Mutating a minibinder against ribonuclease T1

Target, ribonuclease T1: MKFTLATASIFFLSLASALPADDFAGLQERGEPSNAPIDWDGPNASASIKCGKNTYDGHDIYLATQHAVNLGMLDPPETRGAKNYPHPFDNDNSKNVQLHFPAHCPEHDQNRKEYPLVKNGPYNGGKNNKKYGDERVVFYYDGKAQGVDGHPLVYYCGLMTHEGAVPGGFLQCPDGK

Starting binder: QEPHFDRNDILELLGAEKFKEMMRKAEANKLAQVKSDFAREYIKENYPEVYDKLLAKLKEKFGI

Here is the predicted structure of the unmutated complex.
Amino acid sequence: MKFTLATASIFFLSLASALPADDFAGLQERGEPSNAPIDWDGPNASASIKCGKNTYDGHDIYLATQHAVNLGMLDPPETRGAKNYPHPFDNDNSKNVQLHFPAHCPEHDQNRKEYPLVKNGPYNGGKNNKKYGDERVVFYYDGKAQGVDGHPLVYYCGLMTHEGAVPGGFLQCPDGK
Amino acid sequence: QEPHFDRNDILELLGAEKFKEMMRKAEANKLAQVKSDFAREYIKENYPEVYDKLLAKLKEKFGI
């Protein structure tokens, strides 16, 4: 009871720091320096999106995007893993499948980037490059836009997966199922 | 659904005093995403000419 209640309270605070919709501003004030809050224009915490063999909630998507944006804001900018995430994503590399993104995620813009989407994330590279999995979040951040709280204004573009795609290609989620 | 607006465009077109009042009303929501959702609807409802100018800013930025 006491440890469970303290764990539940700590878990609620940790869950709140991890939930995109409920506690971005409050818990992000206490996050790691590399993971300051973003003003996220994307799925809220209650969202649930099947992508590849996994179902991701809005928290998973927020954490991946938050980490990717914070890596890009370091001086010098940093990436993770052997594939250097985050990096620009352009449909020219989609191998016979054209992914469809909103107008605020323009094609051929270096500010549209991909980052691995994983359960229990964010992805942070490491010795085993296979931990990046098949799923990616695609997001847009121009390096200067701010949301109403003054944090980076970051737009959601979509999710994609290698699962079921031709080698090196992607299918779009949820539209690609 | 329309994208969220840039804070600096809101400040320019709405003004700092109305922005502060809007944010005081939005403060019941602790999350930046929810505050930005509120701000879009608040401006649309209470300041429709500003809303239209903010939409024009987004269209200019994203090359519609």
């Amino acid at each position: 009871m006491k440890f469970t209640l303290a764990t539940a309270s700590i878990f609620f605070l940790s869950l709140a720091s991890a939930l995109p919709a409920d506690d971005f501003a409050g818990l992000q004030e206490r996050g790691e320096p590399s993971n300051a809050p973003i003003d996220w224009d994307g799925p809220n915490a209650s969202a649930s999106i099947k992508c590849g063999k996994n179902t991701y909630d809005g928290h998973d998507i927020y954490l991946a995007t938050q980490h990717a944006v914070n890596l890009g804001m370091l001086d010098p900018p940093e990436t993770r893993g052997a594939k250097n995430y985050p990096h620009p994503f352009d449909n020219d590399n989609s191998k016979n499948v054209q992914l469809h993104f909103p107008a605020h995620c323009p094609e051929h813009d270096q500010n549209r980037k991909e980052y691995p989407l994983v359960k229990n994330g964010p992805y942070n590279g490491g010795k085993n490059n296979k931990k990046y999995g098949d799923e990616r979040v695609v997001f847009y951040y121009d390096g200067k836009a701010q949301g109403v709280d003054g944090h980076p204004l970051v737009y959601y573009c979509g999710l994609m997966t290698h699962e079921g795609a031709v080698p090196g290609g992607f299918l779009q989620c949820p539209d690609g199922k | 659904q329309e994208p969220h607006f840039d804070r600096n465009d809101i400040l320019e077109l709405l003004g700092a005093e109305k922005f502060k009042e809007m944010m005081r009303k939005a403060e019941a929501n602790k999350l930046a995403q929810v505050k930005s959702d509120f701000a879009r609807e608040y401006i649309k409802e209470n300041y429709p000419e500003v809303y239209d100018k903010l939409l024009a800013k987004l269209k200019e930025k994203f090359g519609i």

All structures and binding effects are computer predictions rather than measurements.

1. What happens when the starting binder, the first baseline, changes proline 3 to aspartate, lysine 30 to tyrosine and leucine 31 to valine? Prediction: The modelled interaction gets much weaker, and no reliable pose emerges. Binder Pro3 had rested against target His104 and Tyr155, a ring-lined surface that may suit a charge poorly.

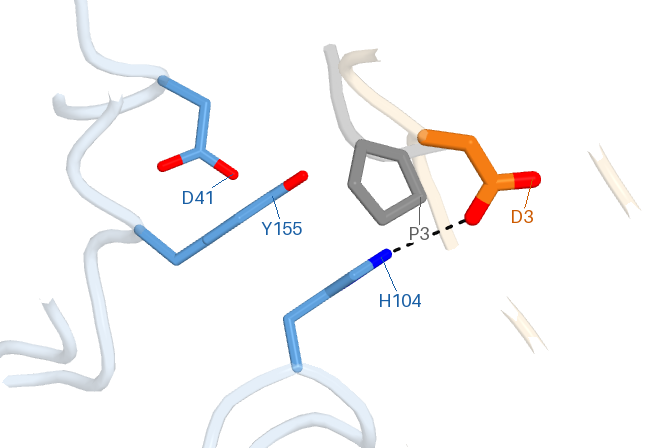
Proline 3 to aspartate near target His104 and Tyr155, with the old side chain gray, the new one orange and target residues blue. Each close-up shows one of several predicted models, with close polar atoms joined by dashes; a bond that most other predictions lack is treated as absent in the text.

2. What follows from arginine 7 to tyrosine, asparagine 8 to histidine, lysine 35 to methionine and lysine 61 to leucine? Prediction: A much weaker modelled interaction, with the binder's placement uncertain. In the baseline, Lys35 and Lys61 form salt bridges with target Asp149 and Asp142, which neutral replacements cannot do.

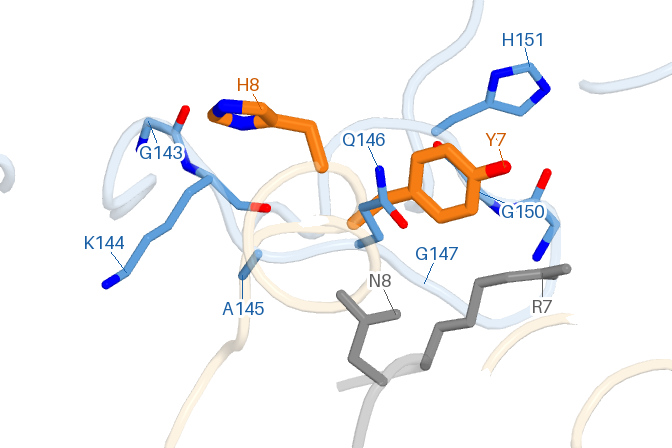
Arginine 7 to tyrosine and asparagine 8 to histidine, overlaid on the baseline pose near target Gln146.

3. How does the binder fare with phenylalanine 5 to leucine, isoleucine 10 to leucine and lysine 35 to glutamate? Prediction: The modelled interaction weakens sharply. No dependable structure shows why, but binder Glu35 may repel target Asp149, the lysine's former partner.

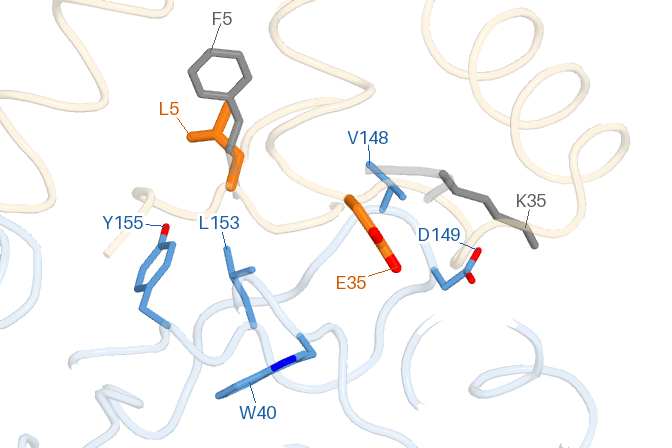
Lysine 35 to glutamate and phenylalanine 5 to leucine, overlaid on the baseline pose near target Asp149 and Leu153.

4. What about leucine 31 to histidine, serine 36 to phenylalanine and phenylalanine 62 to histidine? Prediction: The modelled interaction gets weaker, and the pose is unresolved. Phe62, on the binder's fourth helix, had nestled among target Ala103, His104, Pro106, Tyr140 and Tyr155, where the more polar histidine may fit less well.

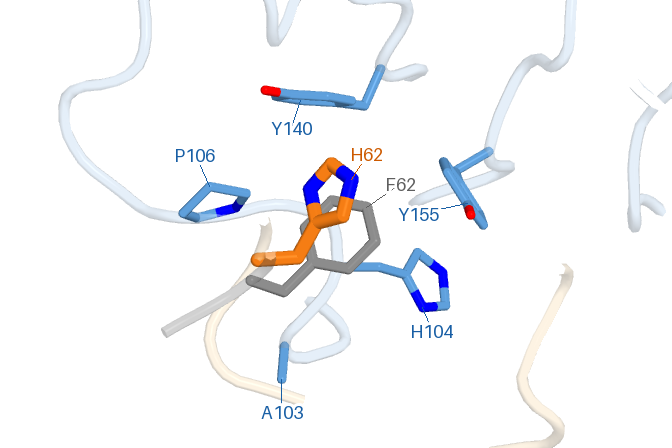
Phenylalanine 62 to histidine near target His104, Pro106 and Tyr140.

5. What is the effect of arginine 7 to lysine, isoleucine 10 to methionine, lysine 30 to alanine and leucine 58 to valine? Prediction: The modelled interaction becomes far weaker, without a trustworthy pose. Arg7, on the binder's first helix, had hydrogen-bonded to the backbone of target Val148. Lysine keeps the charge but may lack the reach and geometry.

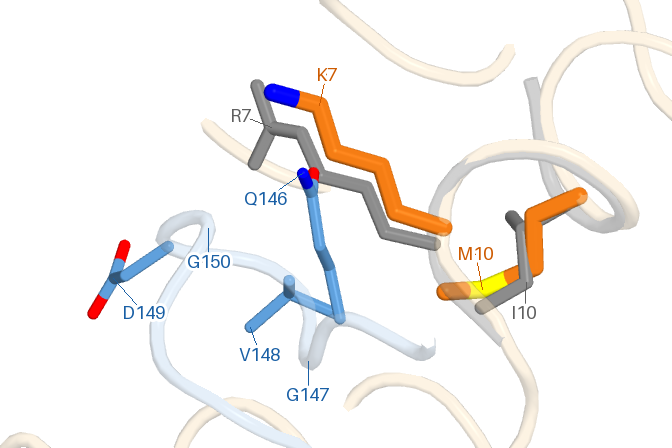
Arginine 7 to lysine and isoleucine 10 to methionine near target Gln146 and Val148.

6. What comes of phenylalanine 5 to asparagine, arginine 7 to histidine and lysine 61 to arginine? Prediction: A large weakening of the modelled interaction, leaving the new contacts unknown. Histidine may be too short to replace binder Arg7, and polar Asn5 replaces a ring that grazed target Gln146 and Leu153.

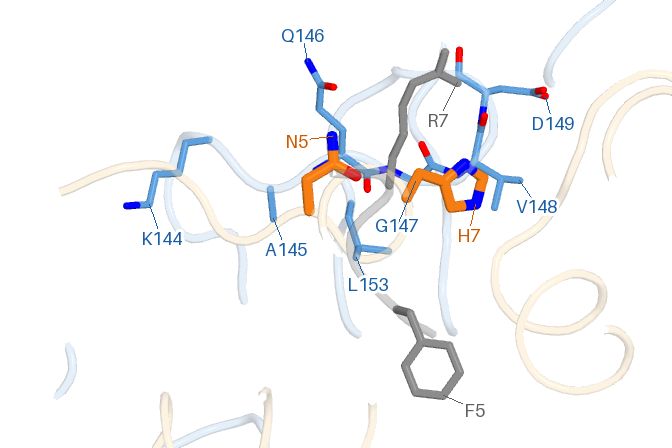
Arginine 7 to histidine and phenylalanine 5 to asparagine, overlaid on the baseline pose near target Gln146 and Leu153.

7. How do phenylalanine 5 to histidine, aspartate 6 to tyrosine, glutamine 33 to tyrosine and lysine 35 to arginine act together? Prediction: They make the modelled interaction much weaker, with no settled pose. Binder loop residue Gln33 had hydrogen-bonded to the backbone of target Trp40 and Gly42, and a bulky ring might crowd that site.

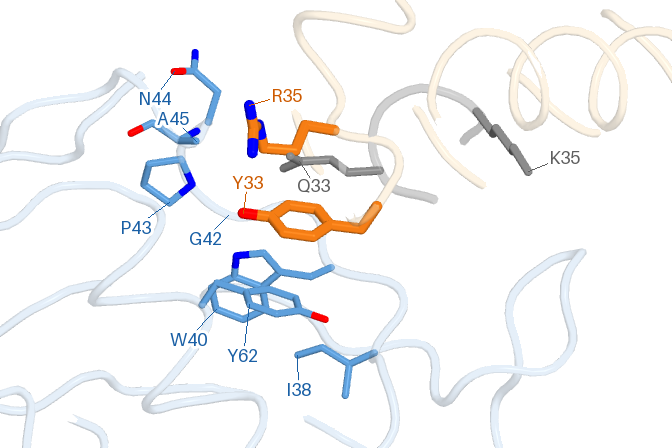
Glutamine 33 to tyrosine and lysine 35 to arginine near target Trp40, Gly42 and Asn44.

8. What results from histidine 4 to glutamine, arginine 7 to histidine and glutamine 33 to tryptophan? Prediction: The modelled interaction is far weaker, so the starting binder remains the baseline. The variant cannot be placed reliably, though losing binder Arg7 or enlarging residue 33 could again be responsible.

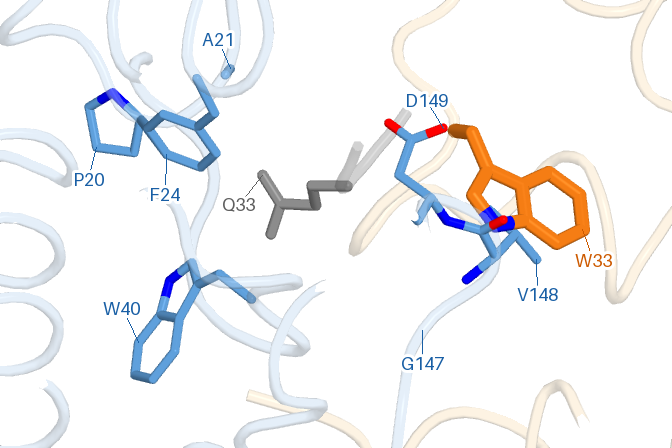
Glutamine 33 to tryptophan, overlaid on the baseline pose near target Phe24 and Trp40.

9. What happens with lysine 30 to glutamate, glutamine 33 to aspartate and phenylalanine 62 to valine? Prediction: The modelled interaction gets stronger, and this variant becomes the baseline. Binder Glu30 and Asp33 make no lasting target contact, while the smaller Val62 retains only target Pro106 and Tyr140. The pose shifts, breaking both salt bridges. Binder His4 loses its backbone hydrogen bond to target Asp41 but bonds to Asp39 and meets Leu153, and binder Phe19 reaches target Val148. These gains may outweigh the losses, though no single mutation can be credited.

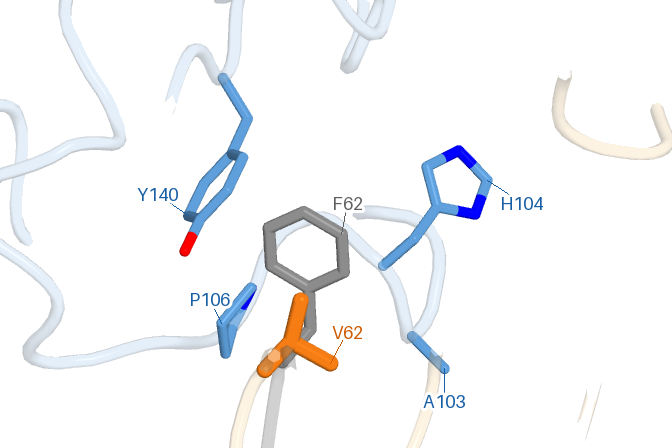
Phenylalanine 62 to valine near target Pro106 and Tyr140, with the old binder overlaid on the new pose.

10. What follows from histidine 4 to tyrosine, leucine 58 to serine and isoleucine 64 to valine? Prediction: The modelled interaction weakens greatly, and the pose is uncertain. Binder Leu58 and Ile64 had leaned on target Tyr155 and Ala103, respectively, so shrinking them may cost nonpolar contact.

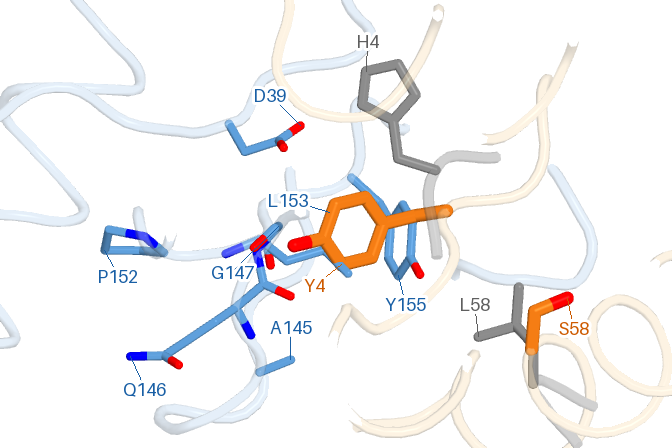
Histidine 4 to tyrosine and leucine 58 to serine, overlaid on the baseline pose near target Asp39 and Tyr155.

11. What follows from histidine 4 to tyrosine, valine 62 to phenylalanine and isoleucine 64 to leucine? Prediction: The modelled interaction gets much stronger, and all three mutations join the baseline. Binder Tyr4 gives up the hydrogen bond to target Asp39 but adds contact with Trp40. The restored Phe62 regains target His104 and Tyr155, and Leu64 stays against target Ala103. Binder Lys61 pairs with target Asp142 again, while binder Ser36 and Leu58 lose their respective holds on target Val148 and Tyr155. Broader aromatic packing plausibly helps, but trial 10 shows that Tyr4 does not guarantee a gain.

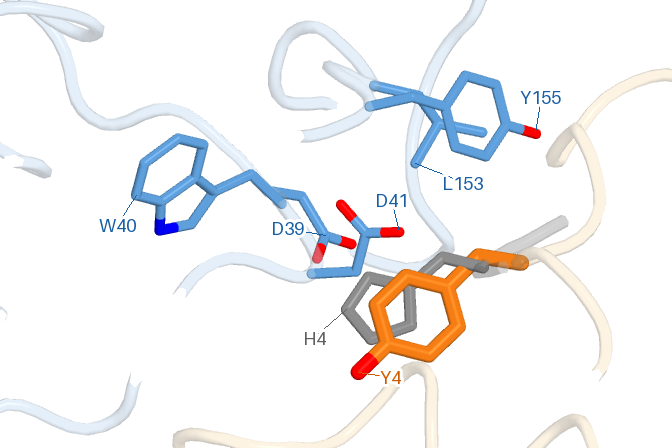
Histidine 4 to tyrosine near target Trp40, Asp41 and Leu153.

12. What about leucine 11 to isoleucine, leucine 31 to glycine, aspartate 33 to alanine and valine 34 to asparagine? Prediction: A stronger modelled interaction makes this the new baseline. None of these binder positions touches the target steadily before or after, so the effect is presumably indirect. Elsewhere, binder Tyr4 gains a backbone hydrogen bond to target Asp41 and binder Arg7 meets target Gly150, while binder Ser36 loses a hydrogen bond to target Asp39.

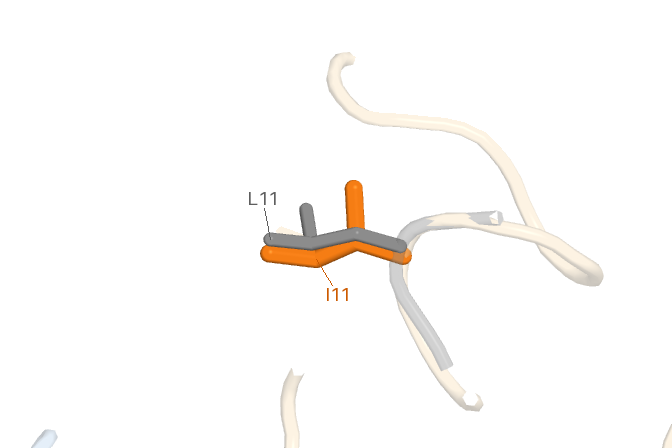
Leucine 11 to isoleucine, with no target residue near enough to draw.

13. How does the binder fare with tyrosine 4 to tryptophan, aspartate 6 to asparagine and lysine 61 to leucine? Prediction: Its modelled interaction gets weaker. In a shifted pose, binder Trp4 and Asn6 keep their predecessors' packing partners, but the backbone bond to target Asp41 and the contact with target Gly150 disappear. Binder Leu61 only brushes target Tyr140 and Asp142, and the missing salt bridge may contribute.

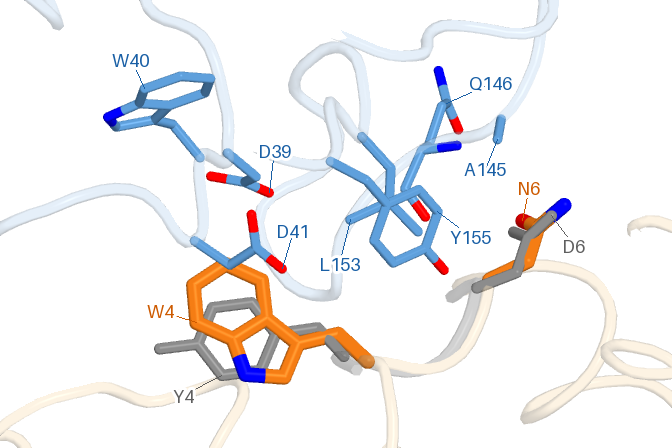
Tyrosine 4 to tryptophan and aspartate 6 to asparagine near target Trp40, Asp41 and Ala145.

14. What comes of tyrosine 4 to serine, arginine 7 to tyrosine and lysine 35 to leucine? Prediction: The modelled interaction turns far weaker, with no credible pose. Serine is probably too small to cover target Trp40 and Leu153 as binder Tyr4 does, and the side-chain bond from binder Arg7 to target Val148 is forfeited too.

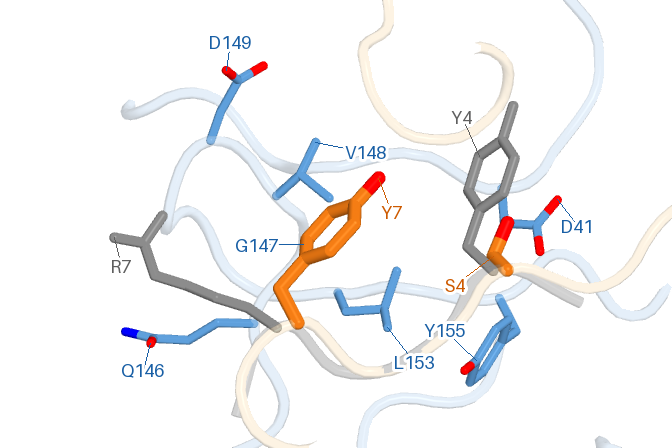
Arginine 7 to tyrosine and tyrosine 4 to serine, overlaid on the baseline pose near target Gln146 and Leu153.

15. What is the effect of arginine 7 to isoleucine, alanine 39 to valine and phenylalanine 62 to leucine? Prediction: The modelled interaction weakens, and the baseline stands. Binder Ile7 keeps the backbone bond with target Gln146, but its side chain cannot hydrogen-bond to Val148. That target valine now meets binder residues 7, 35 and 39 instead of Phe19 and Met23. Binder Leu62 misses target Tyr155, although binder Leu58 reaches it, and the backbone bond to target Asp41 is lost. The new packing apparently does not compensate.

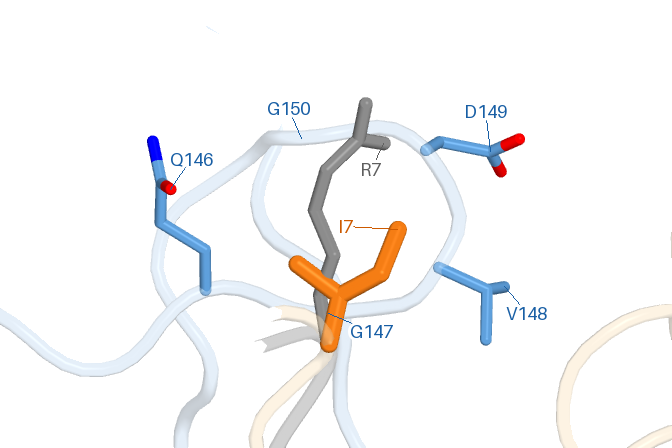
Arginine 7 to isoleucine near target Gln146, Gly147 and Val148.

The best design comes from trial 12, with a modelled interaction much stronger than at the start: QEPYFDRNDIIELLGAEKFKEMMRKAEANEGAANKSDFAREYIKENYPEVYDKLLAKLKEKFGL

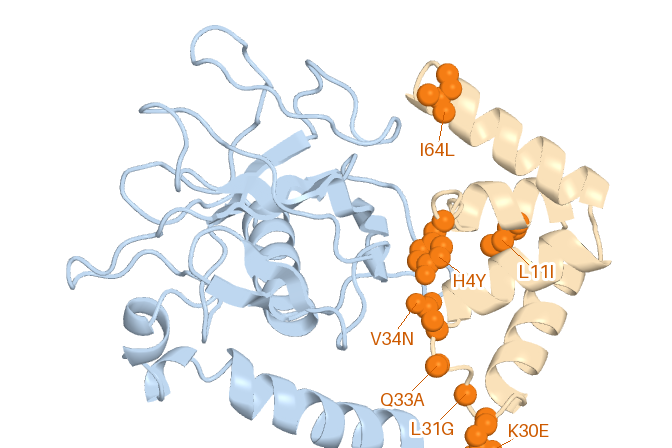
The final complex, with the target pale blue, the binder pale orange and side chains that differ from the start as orange spheres.

What does this target want from a binder? Because mutations always come in groups here, each preference is an inference. The predictions favor two aromatic anchors: binder Tyr4 against target Trp40, Asp41 and Leu153, and binder Phe62 against target His104, Pro106, Tyr140 and Tyr155, although valine at 62 is tolerated in a shifted pose. They also favor binder Arg7 gripping the target loop from Gln146 to Gly150, and binder Lys61 opposite target Asp142. Nonpolar binder residues support these contacts, with Pro3 on target His104 and Tyr155, Phe19 and Met23 on target Val148, and Leu64 on target Ala103.

The predictions disfavor replacing binder Arg7, Phe5 or Lys61, since every variant that does so fares worse. Aspartate at binder position 3, serine at 4 or 58, and large rings at 33 also accompany weaker modelled interactions, whereas the starting contacts of the binder loop from 30 to 34 appear dispensable.